Changes to a minibinder against a mycobacterial GreA/GreB domain protein

The target was the transcription elongation factor GreA/GreB C-terminal domain-containing protein from Mycobacterium.

Target sequence: MARHDPHAGDGRGAVPIAQAGMLLTIGYETGETETFLLGRRAGKDAGVKVYSTLSPLGHAIAGAKVGEQRVYSMPQGPEHRVTLIDAVPYTARLTA

Starting binder: SLSIEEYLIEAFKKYYPELFEELVEIIKKGKSEKEVRKFFRRFSDHEKIVLKKYYPILKRYLKKQ

Structure prediction before any mutation:
């Protein structure tokens, strides 16, 4: 029997997206991964990397759905291809 | 024609105008090297490599203005 809970949100039809305040995991074309908080300033003692929404990476990944690939480069720099692996709300908002 | 420095600065301003403006503000305010390093931590390692090359170029360019 399926139980419907409208208050819990419905993850079946939603694909998480990259946006400020989310903890993102991206995959590089090398196979390496990186996890960081986008745009949010975690408190003074955040144990997680925080990357700027103003950065080339931040610009490229913002709005991506999980599974999407984006590319970015600095002027005269190499292209970096990244895939959004995961995007979740950052729980440290409970500790600020 | 534009110098190599001017061309690189113009491209940076074109593609990442908000970041460009923030870097200009940091330079104009004379932020300490410690504060600048803290700002650079907001970027991936790939991005930091390139930013570290551009930052002194932008500083020189702004002093000429």
């Amino acid at each position: 029997m399926a139980r419907h809970d409208p208050h819990a949100g419905d993850g079946r039809g939603a694909v998480p997206i990259a946006q400020a305040g989310m903890l993102l995991t991206i995959g590089y074309e090398t196979g390496e991964t990186e996890t960081f908080l986008l745009g949010r300033r975690a408190g003074k003692d955040a144990g997680v990397k925080v990357y700027s929404t103003l950065s080339p990476l931040g610009h490229a990944i913002a709005g991506a759905k999980v599974g999407e690939q984006r590319v970015y480069s600095m002027p005269q720099g190499p292209e970096h291809r990244v895939t959004l692996i995961d995007a979740v709300p950052y729980t440290a908002r409970l500790t600020a | 024609s534009l110098s190599i420095e001017e061309y690189l600065i113009e491209a940076f301003k074109k593609y990442y105008p908000e970041l460009f403006e923030e870097l200009v503000e940091i330079i104009k305010k004379g932020k300490s090297e410690k504060e600048v390093r803290k700002f650079f931590r907001r970027f991936s390692d790939h991005e930091k490599i390139v930013l570290k090359k551009y930052y002194p170029i932008l500083k020189r360019y702004l002093k000429k203005q």

Every structure described here, and every gain, loss or lack of effect, was computed rather than measured.

The first candidate put aspartate in place of the binder's Arg42, and predicted binding was greatly improved. At the end of helix 3, the arginine had sat close to the target's Arg41, one positive charge against another. Aspartate formed a salt bridge with that residue, kept the backbone hydrogen bond to the target's Ser52, and added packing against Val50 and Tyr51. Other contacts shifted too, but turning repulsion into attraction was the likeliest source of the gain. This became the template.

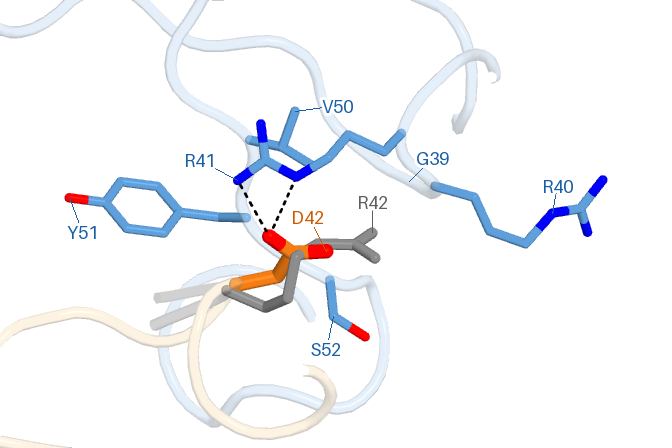
Aspartate in place of Arg42 near the target's Arg41 and Val50 to Ser52, with the old side chain gray, the new one orange and target residues blue. Throughout, dashed lines are the polar contacts of just the one model drawn; the text follows the consensus of the predictions, so the two can differ.

Tyrosine in place of Leu8, tryptophan in place of Phe12 and isoleucine in place of Glu47 together ranked far worse. In the template, Leu8 and Phe12 on helix 1 lay along the target's loop from Met74 to Gln76, while Glu47 on helix 4 hydrogen-bonded to the backbone of the target's Leu57. Isoleucine's side chain cannot make that bond, and the larger rings may have crowded the loop. The candidate could not be docked reliably, however, so the cause stayed open.

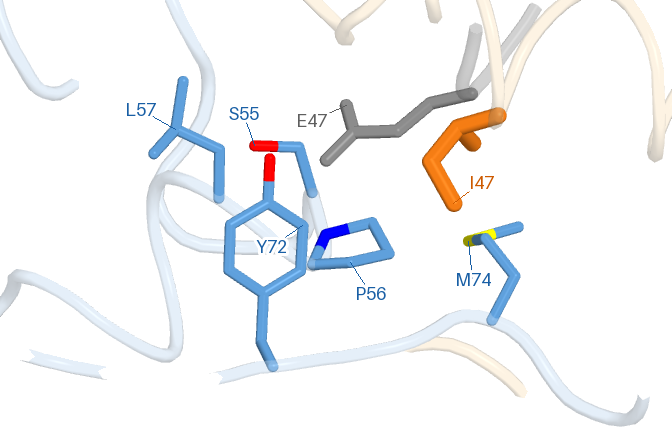
Isoleucine in place of Glu47, overlaid on the template's pose near the target's Pro56, Leu57 and Met74.

The next candidate had leucine in place of Tyr16, methionine in place of Glu47 and glutamine in place of Leu51, and was expected to reduce affinity sharply. Tyr16, in a binder loop, had rested on the target's Pro56 and His59 and hydrogen-bonded to the backbone of Ser73. Leu51 had packed against the target's Met74. Removing the polar groups at 16 and 47, or making 51 polar, could each have hurt, and no dependable pose emerged.

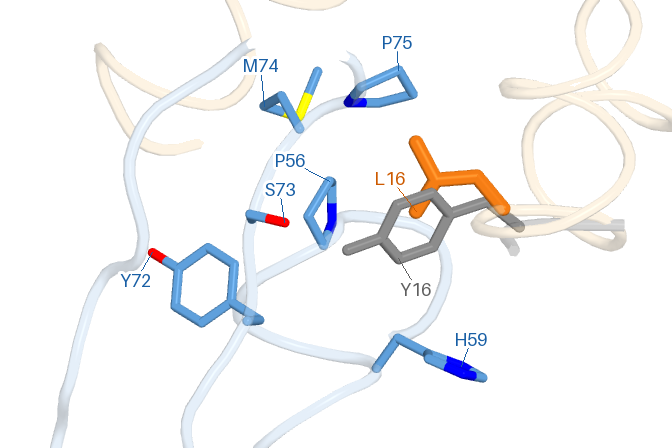
Leucine in place of Tyr16, overlaid on the template's pose near the target's Pro56, His59 and Ser73.

With leucine in place of Phe12 and glutamine in place of Glu22, predicted binding was essentially unchanged. The phenyl ring had covered the target's Met74 and Pro75, whereas leucine only grazed Pro75. On helix 2, glutamine lay against the target's Leu54 as glutamate had, suggesting that this contact needed no charge. The template was kept.

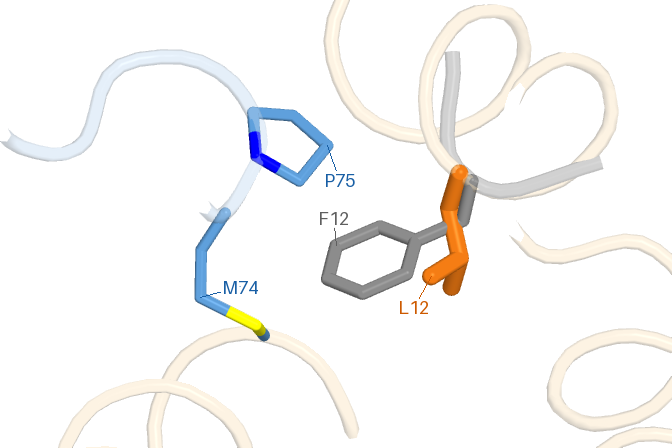
Leucine in place of Phe12 beside the target's Met74 and Pro75.

Arginine in place of Tyr7, combined with leucine in place of Phe12, was also predicted to be neutral. Neither side chain at position 7 of helix 1 held a stable contact with the target, and the leucine again just reached Pro75.

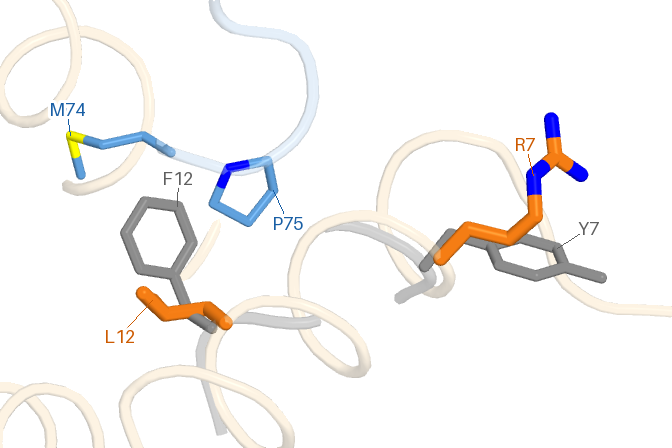
Arginine in place of Tyr7 and leucine in place of Phe12, with the target's Met74 and Pro75.

Alanine in place of Asp42 was predicted to be strongly deleterious. The backbone hydrogen bond to the target's Ser52 survived, but the salt bridge to its Arg41 and the packing on Val50 and Tyr51 were lost. This single change suggested that aspartate contributed in its own right, beyond relieving the original repulsion.

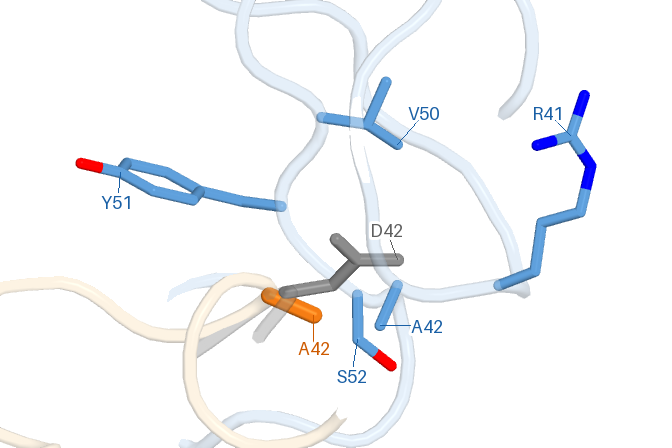
Alanine in place of Asp42 near the target's Arg41, Ala42 and Val50 to Ser52.

On its own, leucine in place of Phe12 ranked about level with the template. It gave up contact with the target's Met74, which the binder's Tyr54 now touched. An aromatic ring at position 12 was apparently dispensable.

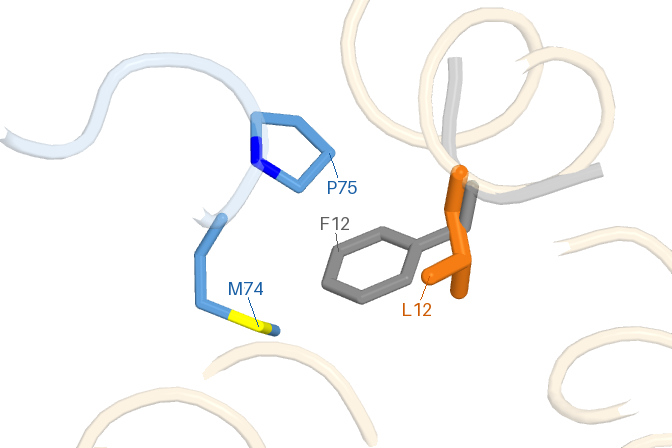
Leucine in place of Phe12, with the target's Met74 and Pro75.

Phenylalanine in place of Leu51 greatly reduced predicted binding. Leucine had packed from helix 4 onto the target's Met74, but phenylalanine found no lasting contact, and the binder took a different pose. Both residues are hydrophobic, so the trouble was probably the size and shape of the rigid ring.

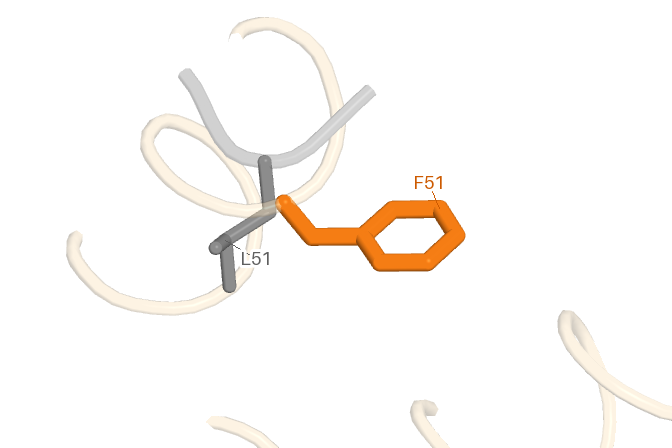
Phenylalanine in place of Leu51, with the template laid onto the new pose and no target residue close enough to draw.

Leucine in place of Tyr54, methionine in place of Ile57 and arginine in place of Lys64 were together predicted to be beneficial. None of these helix 4 positions engaged the target consistently in either the template or the candidate, so the contacts did not explain the gain. All three changes passed into the new template.

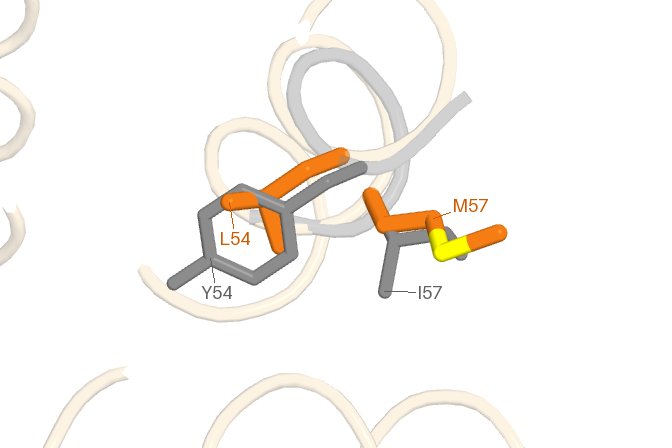
Leucine in place of Tyr54 and methionine in place of Ile57, with no target residue close enough to draw.

A candidate with aspartate in place of Glu5, leucine in place of Phe12 and histidine in place of Phe39 ranked far worse. Its position on the target was uncertain. Glu5 had made no regular contact, and leucine at 12 had been tolerated in the previous template. Suspicion therefore fell on position 39 in helix 3, where a more polar ring replaced one packed on the target's Leu54, though that change was never tested alone.

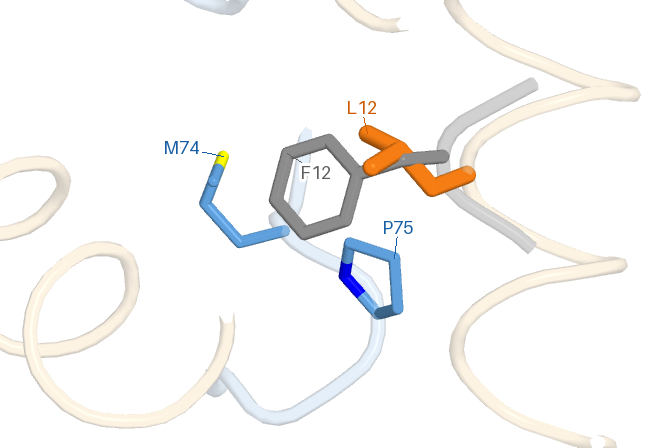
Leucine in place of Phe12 near the target's Met74 and Pro75.

Valine in place of Tyr16, with glutamine in place of Glu22, was expected to lower affinity substantially. The complex could not be modelled with confidence. Glutamine at 22 had appeared in a neutral candidate, which pointed toward the valine. Its short side chain has no hydroxyl to offer the target's Ser73 backbone and could hardly span Pro56, His59 and Pro75 as tyrosine had.

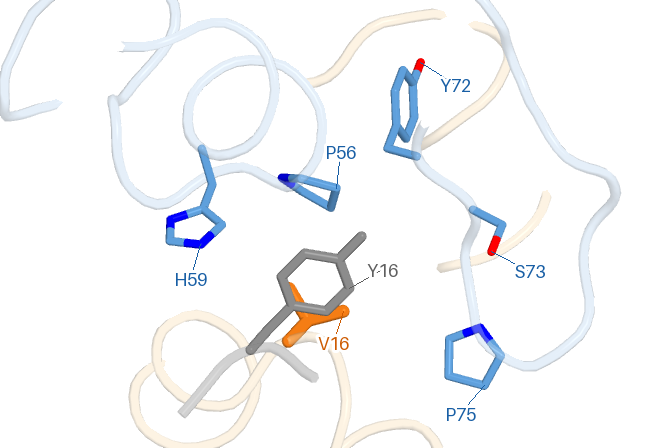
Valine in place of Tyr16 near the target's Pro56, His59, Ser73 and Pro75.

Predicted binding fell steeply with glycine in place of Phe12. Only a faint contact with the target's Pro75 remained, and the binder's Ala11 and Asp42 lost their packing on Pro75 and Ser52, respectively. Since leucine had also made little contact yet was tolerated, lost surface alone seemed an insufficient explanation. Glycine may have destabilized helix 1 or left a gap in the binder's own packing.

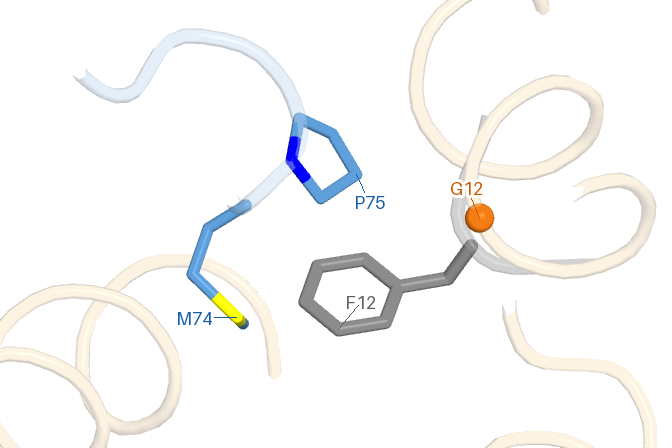
Glycine in place of Phe12 beside the target's Met74 and Pro75.

Serine in place of Tyr16, glutamate in place of Asp42 and histidine in place of Glu47 ranked far below the template. No reliable pose was found. The changes touched the hydrogen bonds to the target's Ser73 and Leu57 and the salt bridge to its Arg41 all at once, so they could not show whether the longer acid would have served at 42.

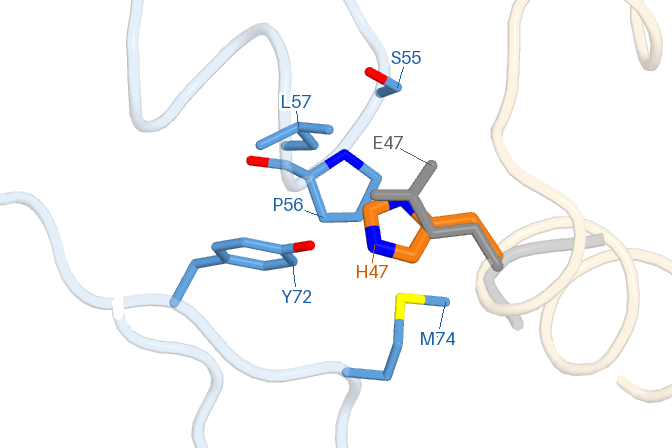
Histidine in place of Glu47, overlaid on the template's pose near the target's Pro56, Leu57 and Met74.

Pairing leucine in place of Phe12 with arginine in place of Lys13 left predicted binding about the same. Leucine once more brushed the target's Pro75, and its neighbor on helix 1 stayed positively charged and outside the interface.

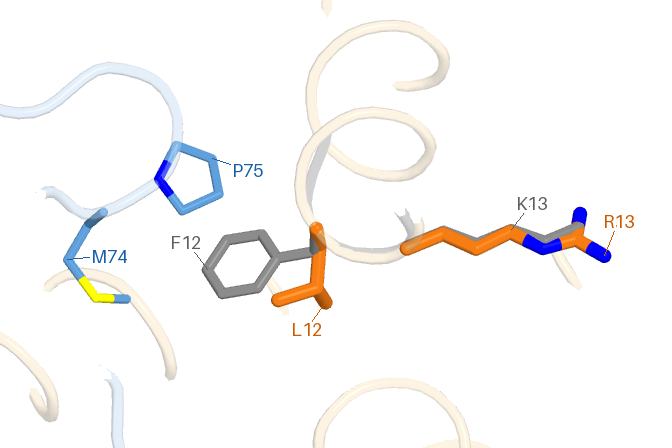
Leucine in place of Phe12 and arginine in place of Lys13, with the target's Met74 and Pro75.

Glutamine in place of Tyr7 was predicted to be neutral. Both side chains only skimmed the target's Gln76, as suited a position at the rim of the interface.

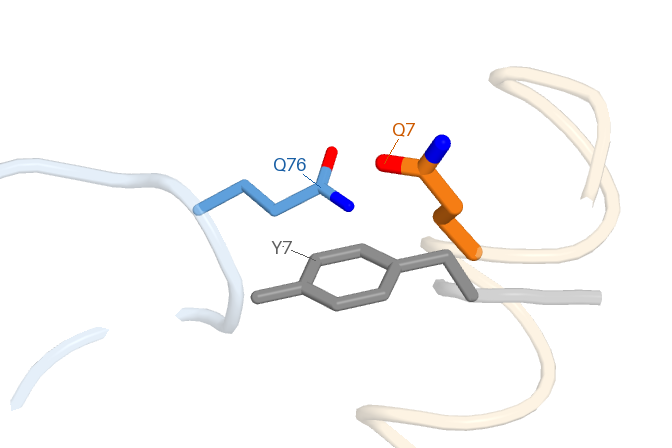
Glutamine in place of Tyr7 beside the target's Gln76.

Tyrosine in place of Phe12 and lysine in place of Ser44 were together expected to enhance affinity. Tyrosine preserved the packing on the target's Met74 and Pro75. In the loop before helix 4, serine had touched only the target's Tyr51. The longer lysine kept that contact, packed on Leu57, hydrogen-bonded to Tyr28 and formed a salt bridge with Glu34, although the binder's His46 lost its hydrogen bonds to the target's Tyr72 and His80. The new contacts made lysine the more plausible contributor, but neither change was tested alone. Both entered the template.

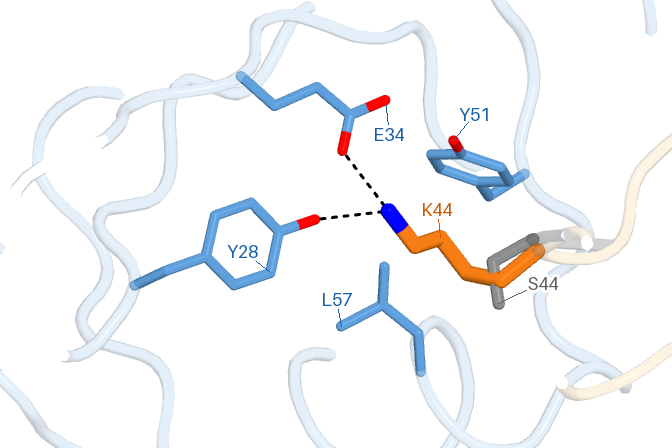
Lysine in place of Ser44 among the target's Tyr28, Glu34, Tyr51 and Leu57.

Glutamine in place of the binder's Arg41 ranked about the same as the template. It removed a like-charge pairing between helix 3 and the target's Arg41 while still packing against that residue. The repulsion here apparently cost little, and the arginine stayed.

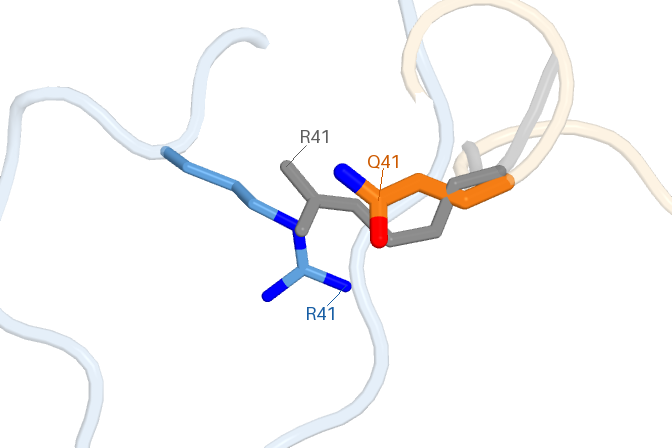
Glutamine in place of the binder's Arg41 beside the target's Arg41.

The best design thus carried Tyr12, Asp42, Lys44, Leu54, Met57 and Arg64. It ranked far better than the starting binder, and its interface was predicted with confidence.

Final binder: SLSIEEYLIEAYKKYYPELFEELVEIIKKGKSEKEVRKFFRDFKDHEKIVLKKLYPMLKRYLKRQ

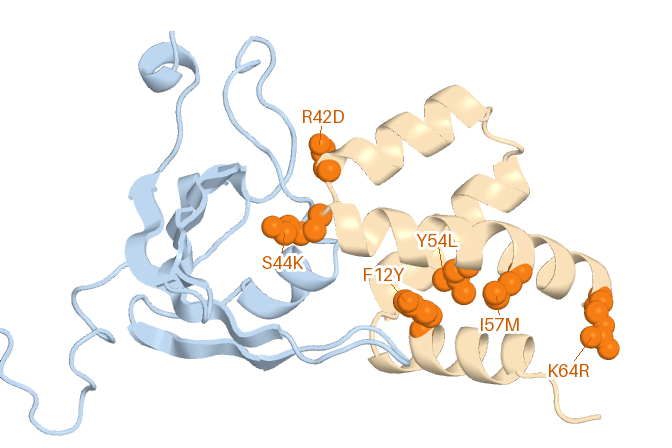
The whole final complex, with the target pale blue, the binder pale orange and side chains that differ from the start as orange spheres.

Above all, the predictions favored aspartate at binder position 42, facing the target's Arg41, over arginine or alanine. Less certainly, they favored lysine at 44, reaching the target's Glu34 and Tyr28. Around the target's Met74 and Pro75, they preferred leucine to phenylalanine at 51 and accepted phenylalanine, tyrosine or leucine at 12, but not glycine. They also supported keeping Tyr16 and Glu47, which hydrogen-bonded to the target's backbone, and Phe39 against the target's Leu54. Every candidate that replaced one of these ranked far worse, though always with other changes present. Positions 7, 13, 22 and 41 tolerated the polar replacements tried, and the changes at 54, 57 and 64 were favored as a group for reasons the contacts did not reveal.